User: The target is the bacterial protein MucA: MKVDIFESSGASRVHSIPFYLQRISAGFPSPAQGYEKQELNLHEYCVRHPSATYFLRVSGSSMEDGRIHDGDVLVVDRSLTASHGSIVVACIHNEFTVKRLLLRPRPCLMPMNKDFPVYYIDPDNESVEIWGVVTHSLIEHPVCLR
The starting design is a 76-residue minibinder: GQYEEAERYARELIARAAEEAGGDPREYLVLRDRAYFLLLNTVERNPDLSEEERERRKDEIFAEILELKDQLQAMQ

Modelled complex:
């Protein structure tokens, strides 16, 4: 799996956008009156630690069963410590890859796709660098341009 | 509700994998692997589980998925 790495900007260029507190169902809205709204800055929502946060574009399919698809943009925080079940960006054999970190029953980097092998971590012979923890995934859906 | 139905569906897929595979040992493992990922997604998102219950179920599911992936890898 190949990734493109982009650094998070220290300054937001995205206008705050209305964010409605009431949940929206797939049908008609609630009869309740007085929708309350806030503003959302998506950068502030996704980026907790700007100096340690990167955006990565994913290439490949090794995490499709984990809802990470080719072309998705990942928000990756290098200040976080990965834990059991974290989705991580790791460096294996000088290549970045996206995997799920398992610490038990055996330490490994698990793909979320049947066509890719598990990489078991052997602390005695080889080190694997956990580069960062994936906190968010951004998916672009097809749209009809006007 | 929604999470209970999704879990029931995933477990039914697990239970029926042998029949659906039609005797193909690789297809059997593939069907179970996919079904366990559906179960994992359901457990991770279910707000009705306590953190302890969620973690315990995830450990069980991860162990099954690793077993299946090891068997699939051994067939290649």
């Amino acid at each position: 799996m190949k990734v493109d790495i982009f650094e998070s900007s220290g300054a937001s260029r995205v206008h705050s956008i209305p964010f409605y507190l009431q949940r929206i169902s797939a049908g008609f809205p609630s009869p309740a009156q007085g929708y309350e709204k806030q503003e959302l800055n998506l950068h502030e929502y996704c980026v907790r630690h700007p100096s340690a946060t990167y955006f990565l574009r994913v290439s490949g399919s090794s995490m499709e069963d984990g809802r990470i698809h080719d072309g998705d943009v990942l928000v990756v925080d290098r200040s976080l410590t990965a834990s059991h079940g974290s989705i991580v960006v790791a460096c294996i054999h000088n290549e970045f890859t996206v995997k799920r970190l398992l610490l038990r029953p055996r330490p490994c980097l698990m793909p979320m796709n049947k066509d890719f092998p598990v990489y078991y971590i052997d602390p005695d012979n080889e080190s694997v660098e956990i580069w960062g923890v994936v906190t968010h995934s951004l998916i672009e859906h097809p749209v009809c341009l006007r | 509700g929604q999470y209970e139905e999704a879990e029931r569906y995933a477990r039914e897929l697990i239970a029926r994998a042998a029949e659906e595979a039609g005797g193909d040992p690789r297809e059997y493992l593939v069907l179970r692997d996919r079904a366990y990922f559906l179960l994992l997604n359901t457990v991770e998102r279910n707000p009705d589980l306590s953190e302890e219950e969620r973690e315990r179920r995830k450990d069980e599911i991860f162990a099954e998925i690793l077993e299946l992936k090891d068997q699939l890898q051994a067939m290649q």
Where does it sit?

Model: All structures and binding effects here come from computation, not measurement. Binder helix 3 lays F62, I65, L66 and K69 across a largely hydrophobic target patch that includes L102 and M110 in strands and P105 and V118 in loops. On either side, binder D59 meets target H84 and R104, and binder D70 meets target Y120. From helix 2, F37 rests on target D65, M110 and M112, and E44 pairs with target R100.

User: Explain what A63->S with D70->E does to binding.

Model: It leaves predicted binding about unchanged. In helix 3, A63 rests on target P105, which serine only grazes. E70 keeps the hydrogen bond and packing with target Y120 and adds a salt bridge to target R106. The gain and loss may cancel, or both may be small. The starting design remains the running best.

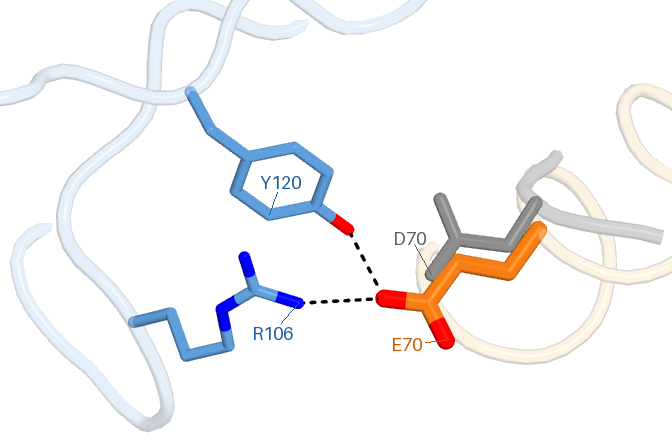
Binder D70->E beside target R106 and Y120, with the old side chain gray, the new one orange and target residues blue. These views use one predicted model apiece and draw its polar contacts as dashes; a bond that most other predictions lack is treated as absent in the text.

User: How would you characterise the impact of F62->T with Q73->I on the bound state?

Model: The modelled bound state is greatly destabilised. Binder F62 spans target H84, G85, R100, L102 and M110, whereas Q73, further along helix 3, only brushes target P117 and V118. The variant cannot be placed reliably. Threonine is probably too small to replace the ring, though neither edit is tested alone.

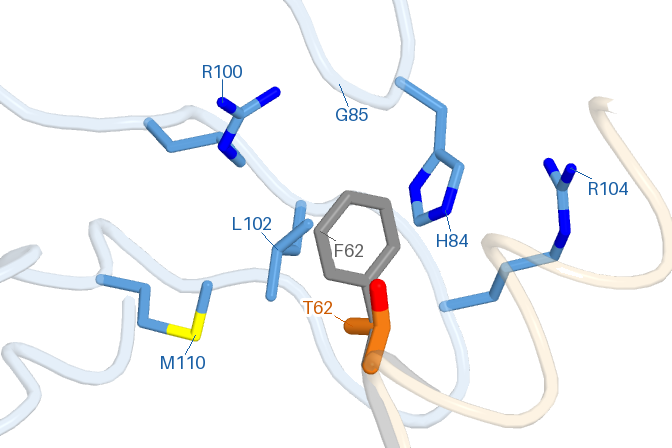
Binder F62->T among target H84, G85, R100, L102 and M110.

User: How does E44->G with A63->D look for binding?

Model: Poor; predicted binding deteriorates sharply, and no dependable pose emerges. Glycine removes the salt bridge from E44 to target R100 and may loosen helix 2. Aspartate puts a charge where A63 lies against the nonpolar ring of target P105. Either could be responsible.

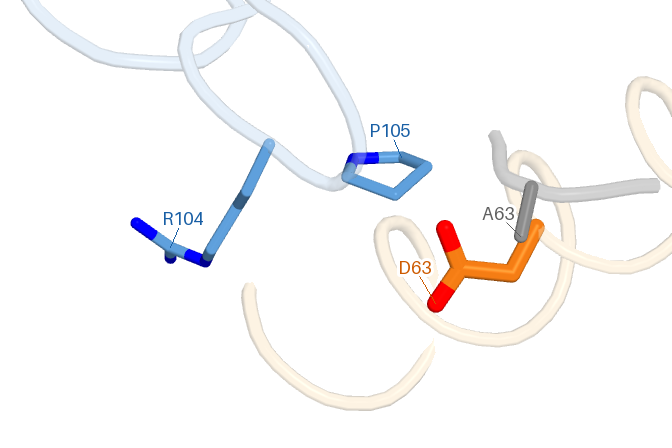
Binder A63->D near target R104 and P105, overlaid on the earlier design's pose.

User: Give a verdict on R34->K with N41->E: tighter, looser, or same binding?

Model: Tighter, by prediction. In helix 2, R34 has no steady partner, but K34 forms a salt bridge with target D65. N41 only skims target D65 and R67, while E41 lies against R67 and pairs with its charge. Both edits complement this charged loop, so the credit cannot be divided. The variant becomes the running best, carrying both forward.

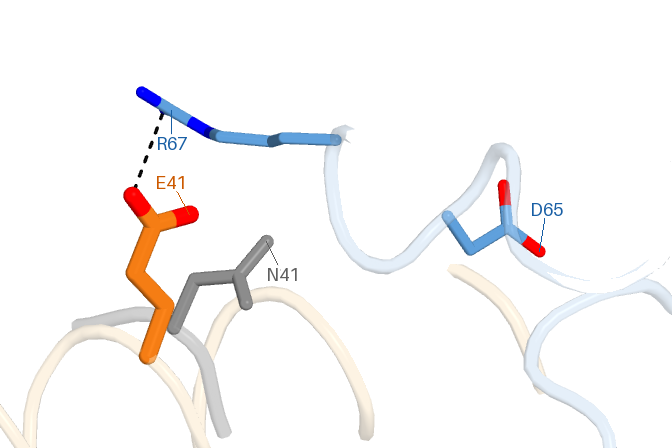
Binder N41->E beside target D65 and R67.

User: What does E44->R with L66->F do to binding?

Model: It severely impairs predicted binding, leaving the binder's placement uncertain. Arginine puts a positive charge where E44 pairs with target R100. Binder L66 nestles among target L102, P105, C108, M110 and V118, where a rigid, larger ring may not fit. Repulsion and crowding are both plausible causes.

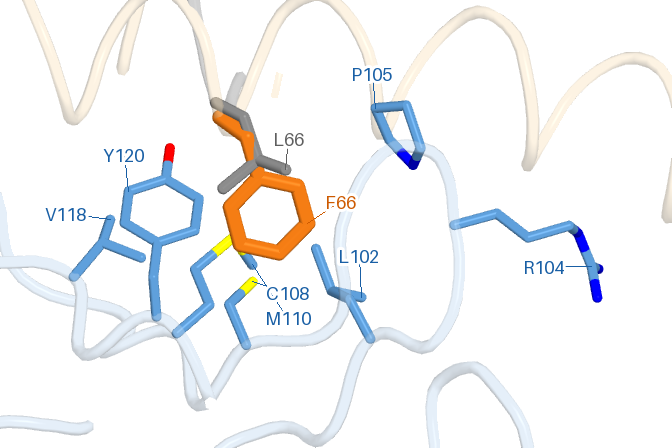
Binder L66->F among target L102, P105, C108, M110 and V118, overlaid on the earlier design's pose.

User: How do R45->Q and D59->Y affect the bound state?

Model: It is strongly destabilised in the prediction, with no trustworthy pose. Glutamine in helix 2 removes a positive charge near target R67, which seems harmless in principle. Suspicion falls more on the bulky, neutral tyrosine, since D59 hydrogen-bonds to target H84 and forms a salt bridge with target R104.

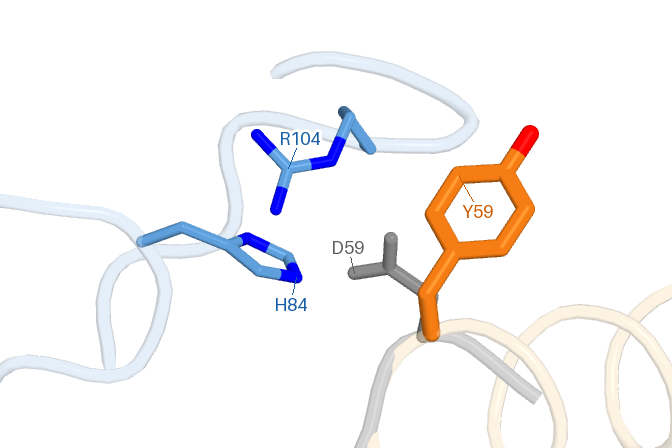
Binder D59->Y near target H84 and R104, overlaid on the earlier design's pose.

User: How does E41->N with F62->Y look?

Model: Unremarkable, with computed binding about unchanged. N41 trades the salt bridge with target R67 for a hydrogen bond to the backbone of target D65. Y62 keeps most of the phenylalanine's packing, loses target G85 and hydrogen-bonds to target R100. Binder D59 also settles against target R104. Another aromatic ring seems acceptable here, but the running best stays as it is.

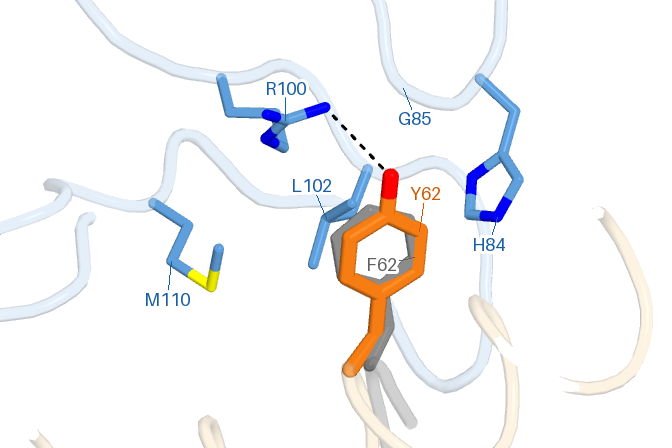
Binder F62->Y among target H84, G85, R100, L102 and M110.

User: Tighter, looser, or the same with R45->K and F62->V?

Model: Far looser, as modelled, and without a settled pose. Lysine preserves the positive charge at a position near target R67, while valine gives up the ring that reaches from target H84 to M110. Like threonine, valine is short and branched near the backbone, which suggests that hydrophobicity without reach is insufficient at binder position 62.

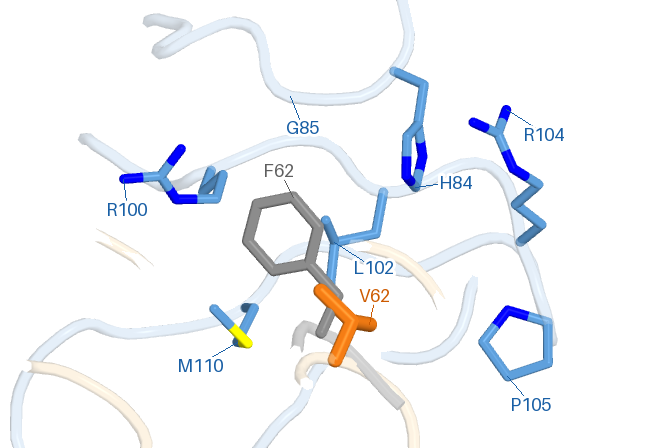
Binder F62->V among target H84, G85, R100, L102 and M110.

User: Explain the effect of E44->K with Q73->F.

Model: It greatly impairs predicted binding. K44 faces target R100 with a like charge in place of a salt bridge, and binder K34 loses its pairing with target D65. New contacts do not compensate: binder F73 rests on target P117, binder L66 reaches target Y120, and binder K69 pairs with D65. Glycine, arginine and lysine at 44 all accompany large setbacks, pointing to a need for the acid.

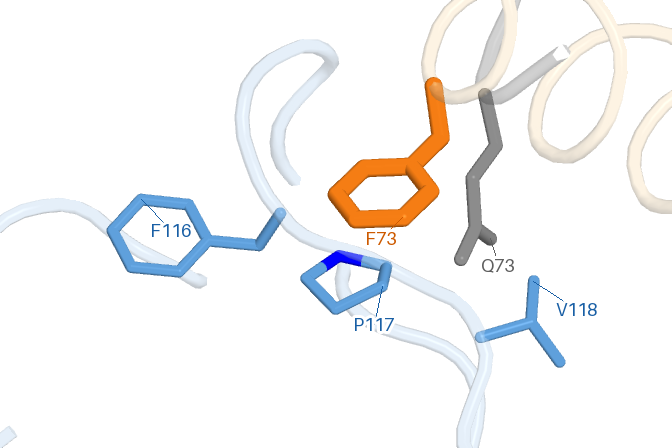
Binder Q73->F beside target F116, P117 and V118.

User: What is the impact of D59->N with D70->S on the bound state?

Model: The computed bound state is heavily destabilised, and its geometry is unclear. Asparagine keeps the shape of D59 but lacks the charge that attracts target R104. Serine may be too short to maintain the hydrogen bond and packing of D70 with target Y120. The two losses cannot be separated.

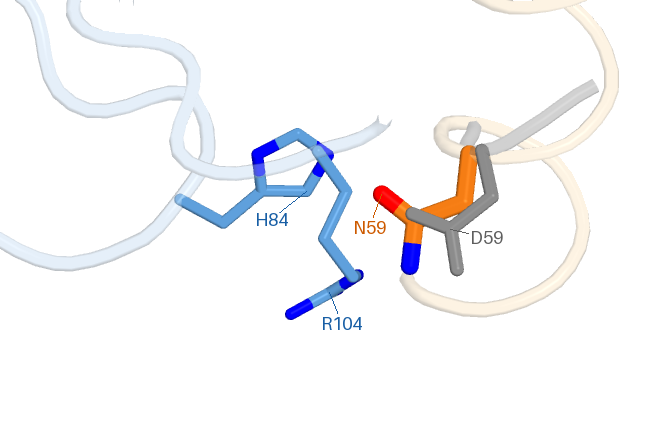
Binder D59->N near target H84 and R104, overlaid on the earlier design's pose.

User: How do D59->L and I65->M look for binding?

Model: Poor; expected binding falls steeply, with no reliable placement. Leucine can form neither the hydrogen bond to target H84 nor the salt bridge to target R104. Methionine may also disturb the fit of binder position 65 against target M110. Still, tyrosine, asparagine and leucine all remove the charge at 59, a likely common cause.

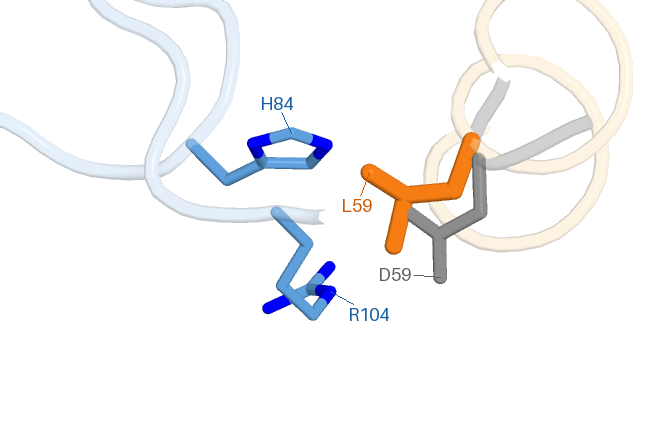
Binder D59->L near target H84 and R104, overlaid on the earlier design's pose.

User: What is the verdict on R26->S with K34->M?

Model: Much looser in the prediction, which yields no convincing pose. In the running best, R26 pairs with target D115 despite lying near target K114, and K34 pairs with target D65. Neutral replacements forfeit both salt bridges, probably weakening the hold of helix 2 on these loops.

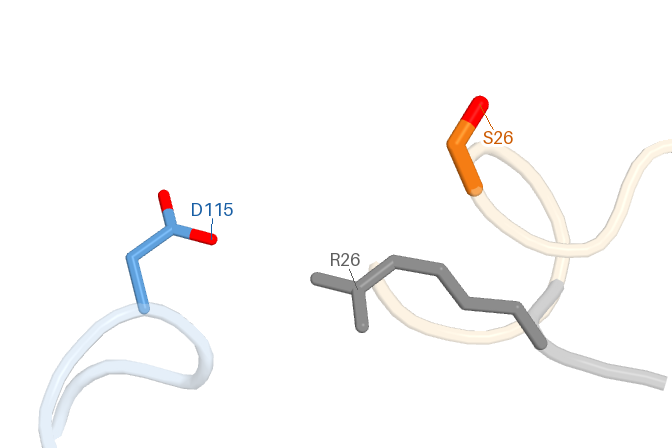
Binder R26->S near target D115, overlaid on the earlier design's pose.

User: Explain what L40->Q with F62->Y does to binding.

Model: It impairs modelled binding by a wide margin. In helix 2, L40 lightly touches target R100 and M112, while Q40 only grazes R100. Y62 again hydrogen-bonds to R100 but no longer lies against target H84 or G85. Binder K34 loses its bridge to target D65, and binder F37 comes off target M110. Since Y62 is tolerated alongside E41->N, the polar glutamine is the likelier cause, perhaps because leucine supports the surrounding packing.

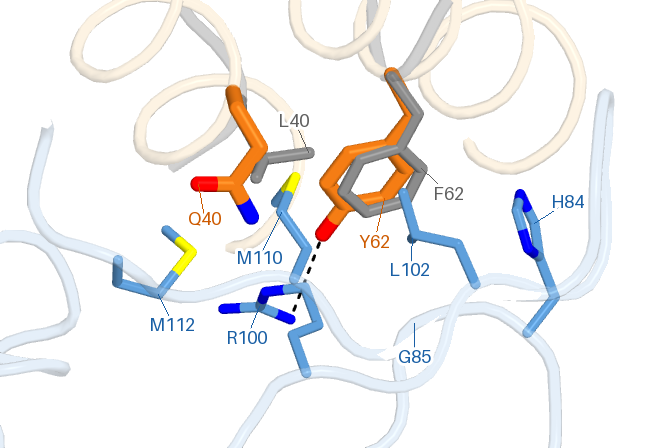
Binder F62->Y and L40->Q with target H84, G85, R100, L102, M110 and M112.

User: How would you characterise the bound state after D33->T and K69->A?

Model: It is predicted to be stabilised. T33, in helix 2, removes a negative charge near target D65 and brushes target K114. A69 gives up the lysine's packing on target M110 and P111 and only grazes V118. Elsewhere, binder F37 shifts from target M110 to N113, binder L40 and D59 settle against target M112 and R104 respectively, and binder R26 loses its bridge to target D115. Relieved repulsion or easier seating could explain the gain. Both edits carry into the new running best.

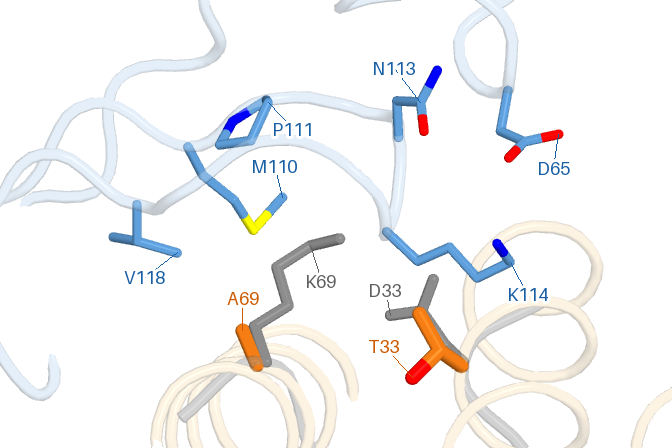
Binder K69->A and D33->T with target D65, M110, P111, N113, K114 and V118.

User: How does F37->E with L40->S look?

Model: Poor; computed binding deteriorates badly. F37 covers target D65, M112 and N113, and L40 also leans on M112, but neither polar replacement holds a steady contact. Binder K34 and E44 lose their salt bridges, and E41 its packing on target R67. Binder R26, E55 and K58 gain polar links to target D115, R104 and H84 respectively, apparently no substitute for hydrophobic cover over M112.

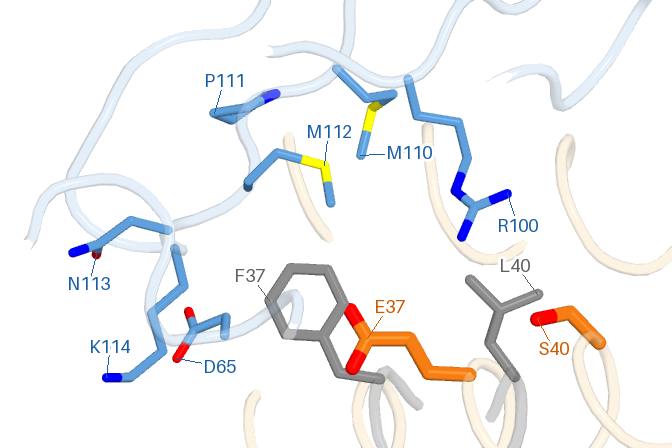
Binder F37->E and L40->S with target D65, R100, M110, M112 and N113.

User: Give a verdict on E41->N with K58->M: tighter, looser, or the same?

Model: Tighter, as predicted. N41 again exchanges the salt bridge with target R67 for a hydrogen bond to the backbone of target D65. In helix 3, K58 has no steady partner, and M58 only brushes target R100. Binder T33 now rests on target K114, and binder E55 pairs with target R104. E41->N gives no net gain alongside F62->Y, so M58 or the changed background may matter, but the contacts do not settle why. This variant becomes the running best.

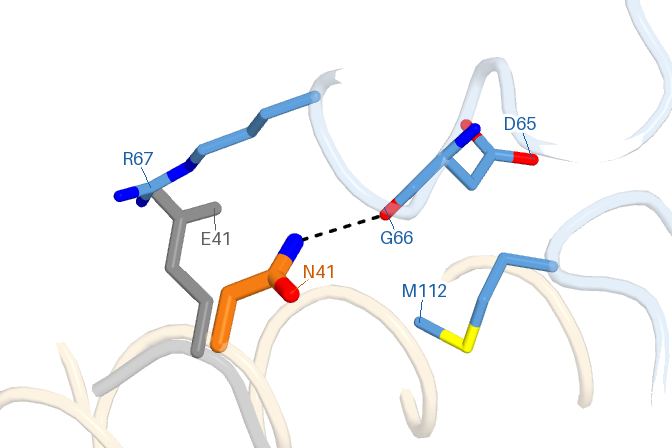
Binder E41->N beside target D65, G66, R67 and M112.

User: Which design is best overall?

Model: That same variant, whose sequence is: GQYEEAERYARELIARAAEEAGGDPREYLVLRTKAYFLLLNTVERNPDLSEEERERRMDEIFAEILELADQLQAMQ
It differs from the start by D33->T, R34->K, K58->M and K69->A, with position 41 back to asparagine. Its predicted binding is far better than the starting design's, and its interface is modelled with confidence.

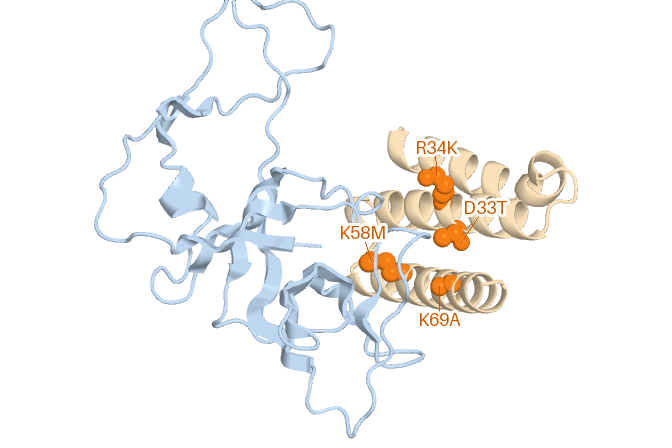
The whole final complex, with the target pale blue, the binder pale orange and side chains that differ from the start as orange spheres.

User: What does this target want from a binder?

Model: The predictions favor a hydrophobic centre bordered by matched charges, although paired edits make each position's role an inference. At the centre they favor an aromatic ring at binder 62 and leucine at 66 over target L102 and M110, with binder F37 and L40 covering target M112.

Around it they favor acids at binder 44 and 59 for target R100 and R104, lysine at 34 for target D65, and an acid at 70 that reaches target Y120. Neutral threonine suits binder 33, small alanine suits 69, and asparagine at 41 does well with methionine at 58.

They disfavor short side chains at binder 62, polar ones at 37 and 40, loss of the negative charge at 44 or 59, and possibly extra bulk at 66 or a charge at 63. New contacts at the rim are not predicted to make up for losing the central packing or its flanking salt bridges.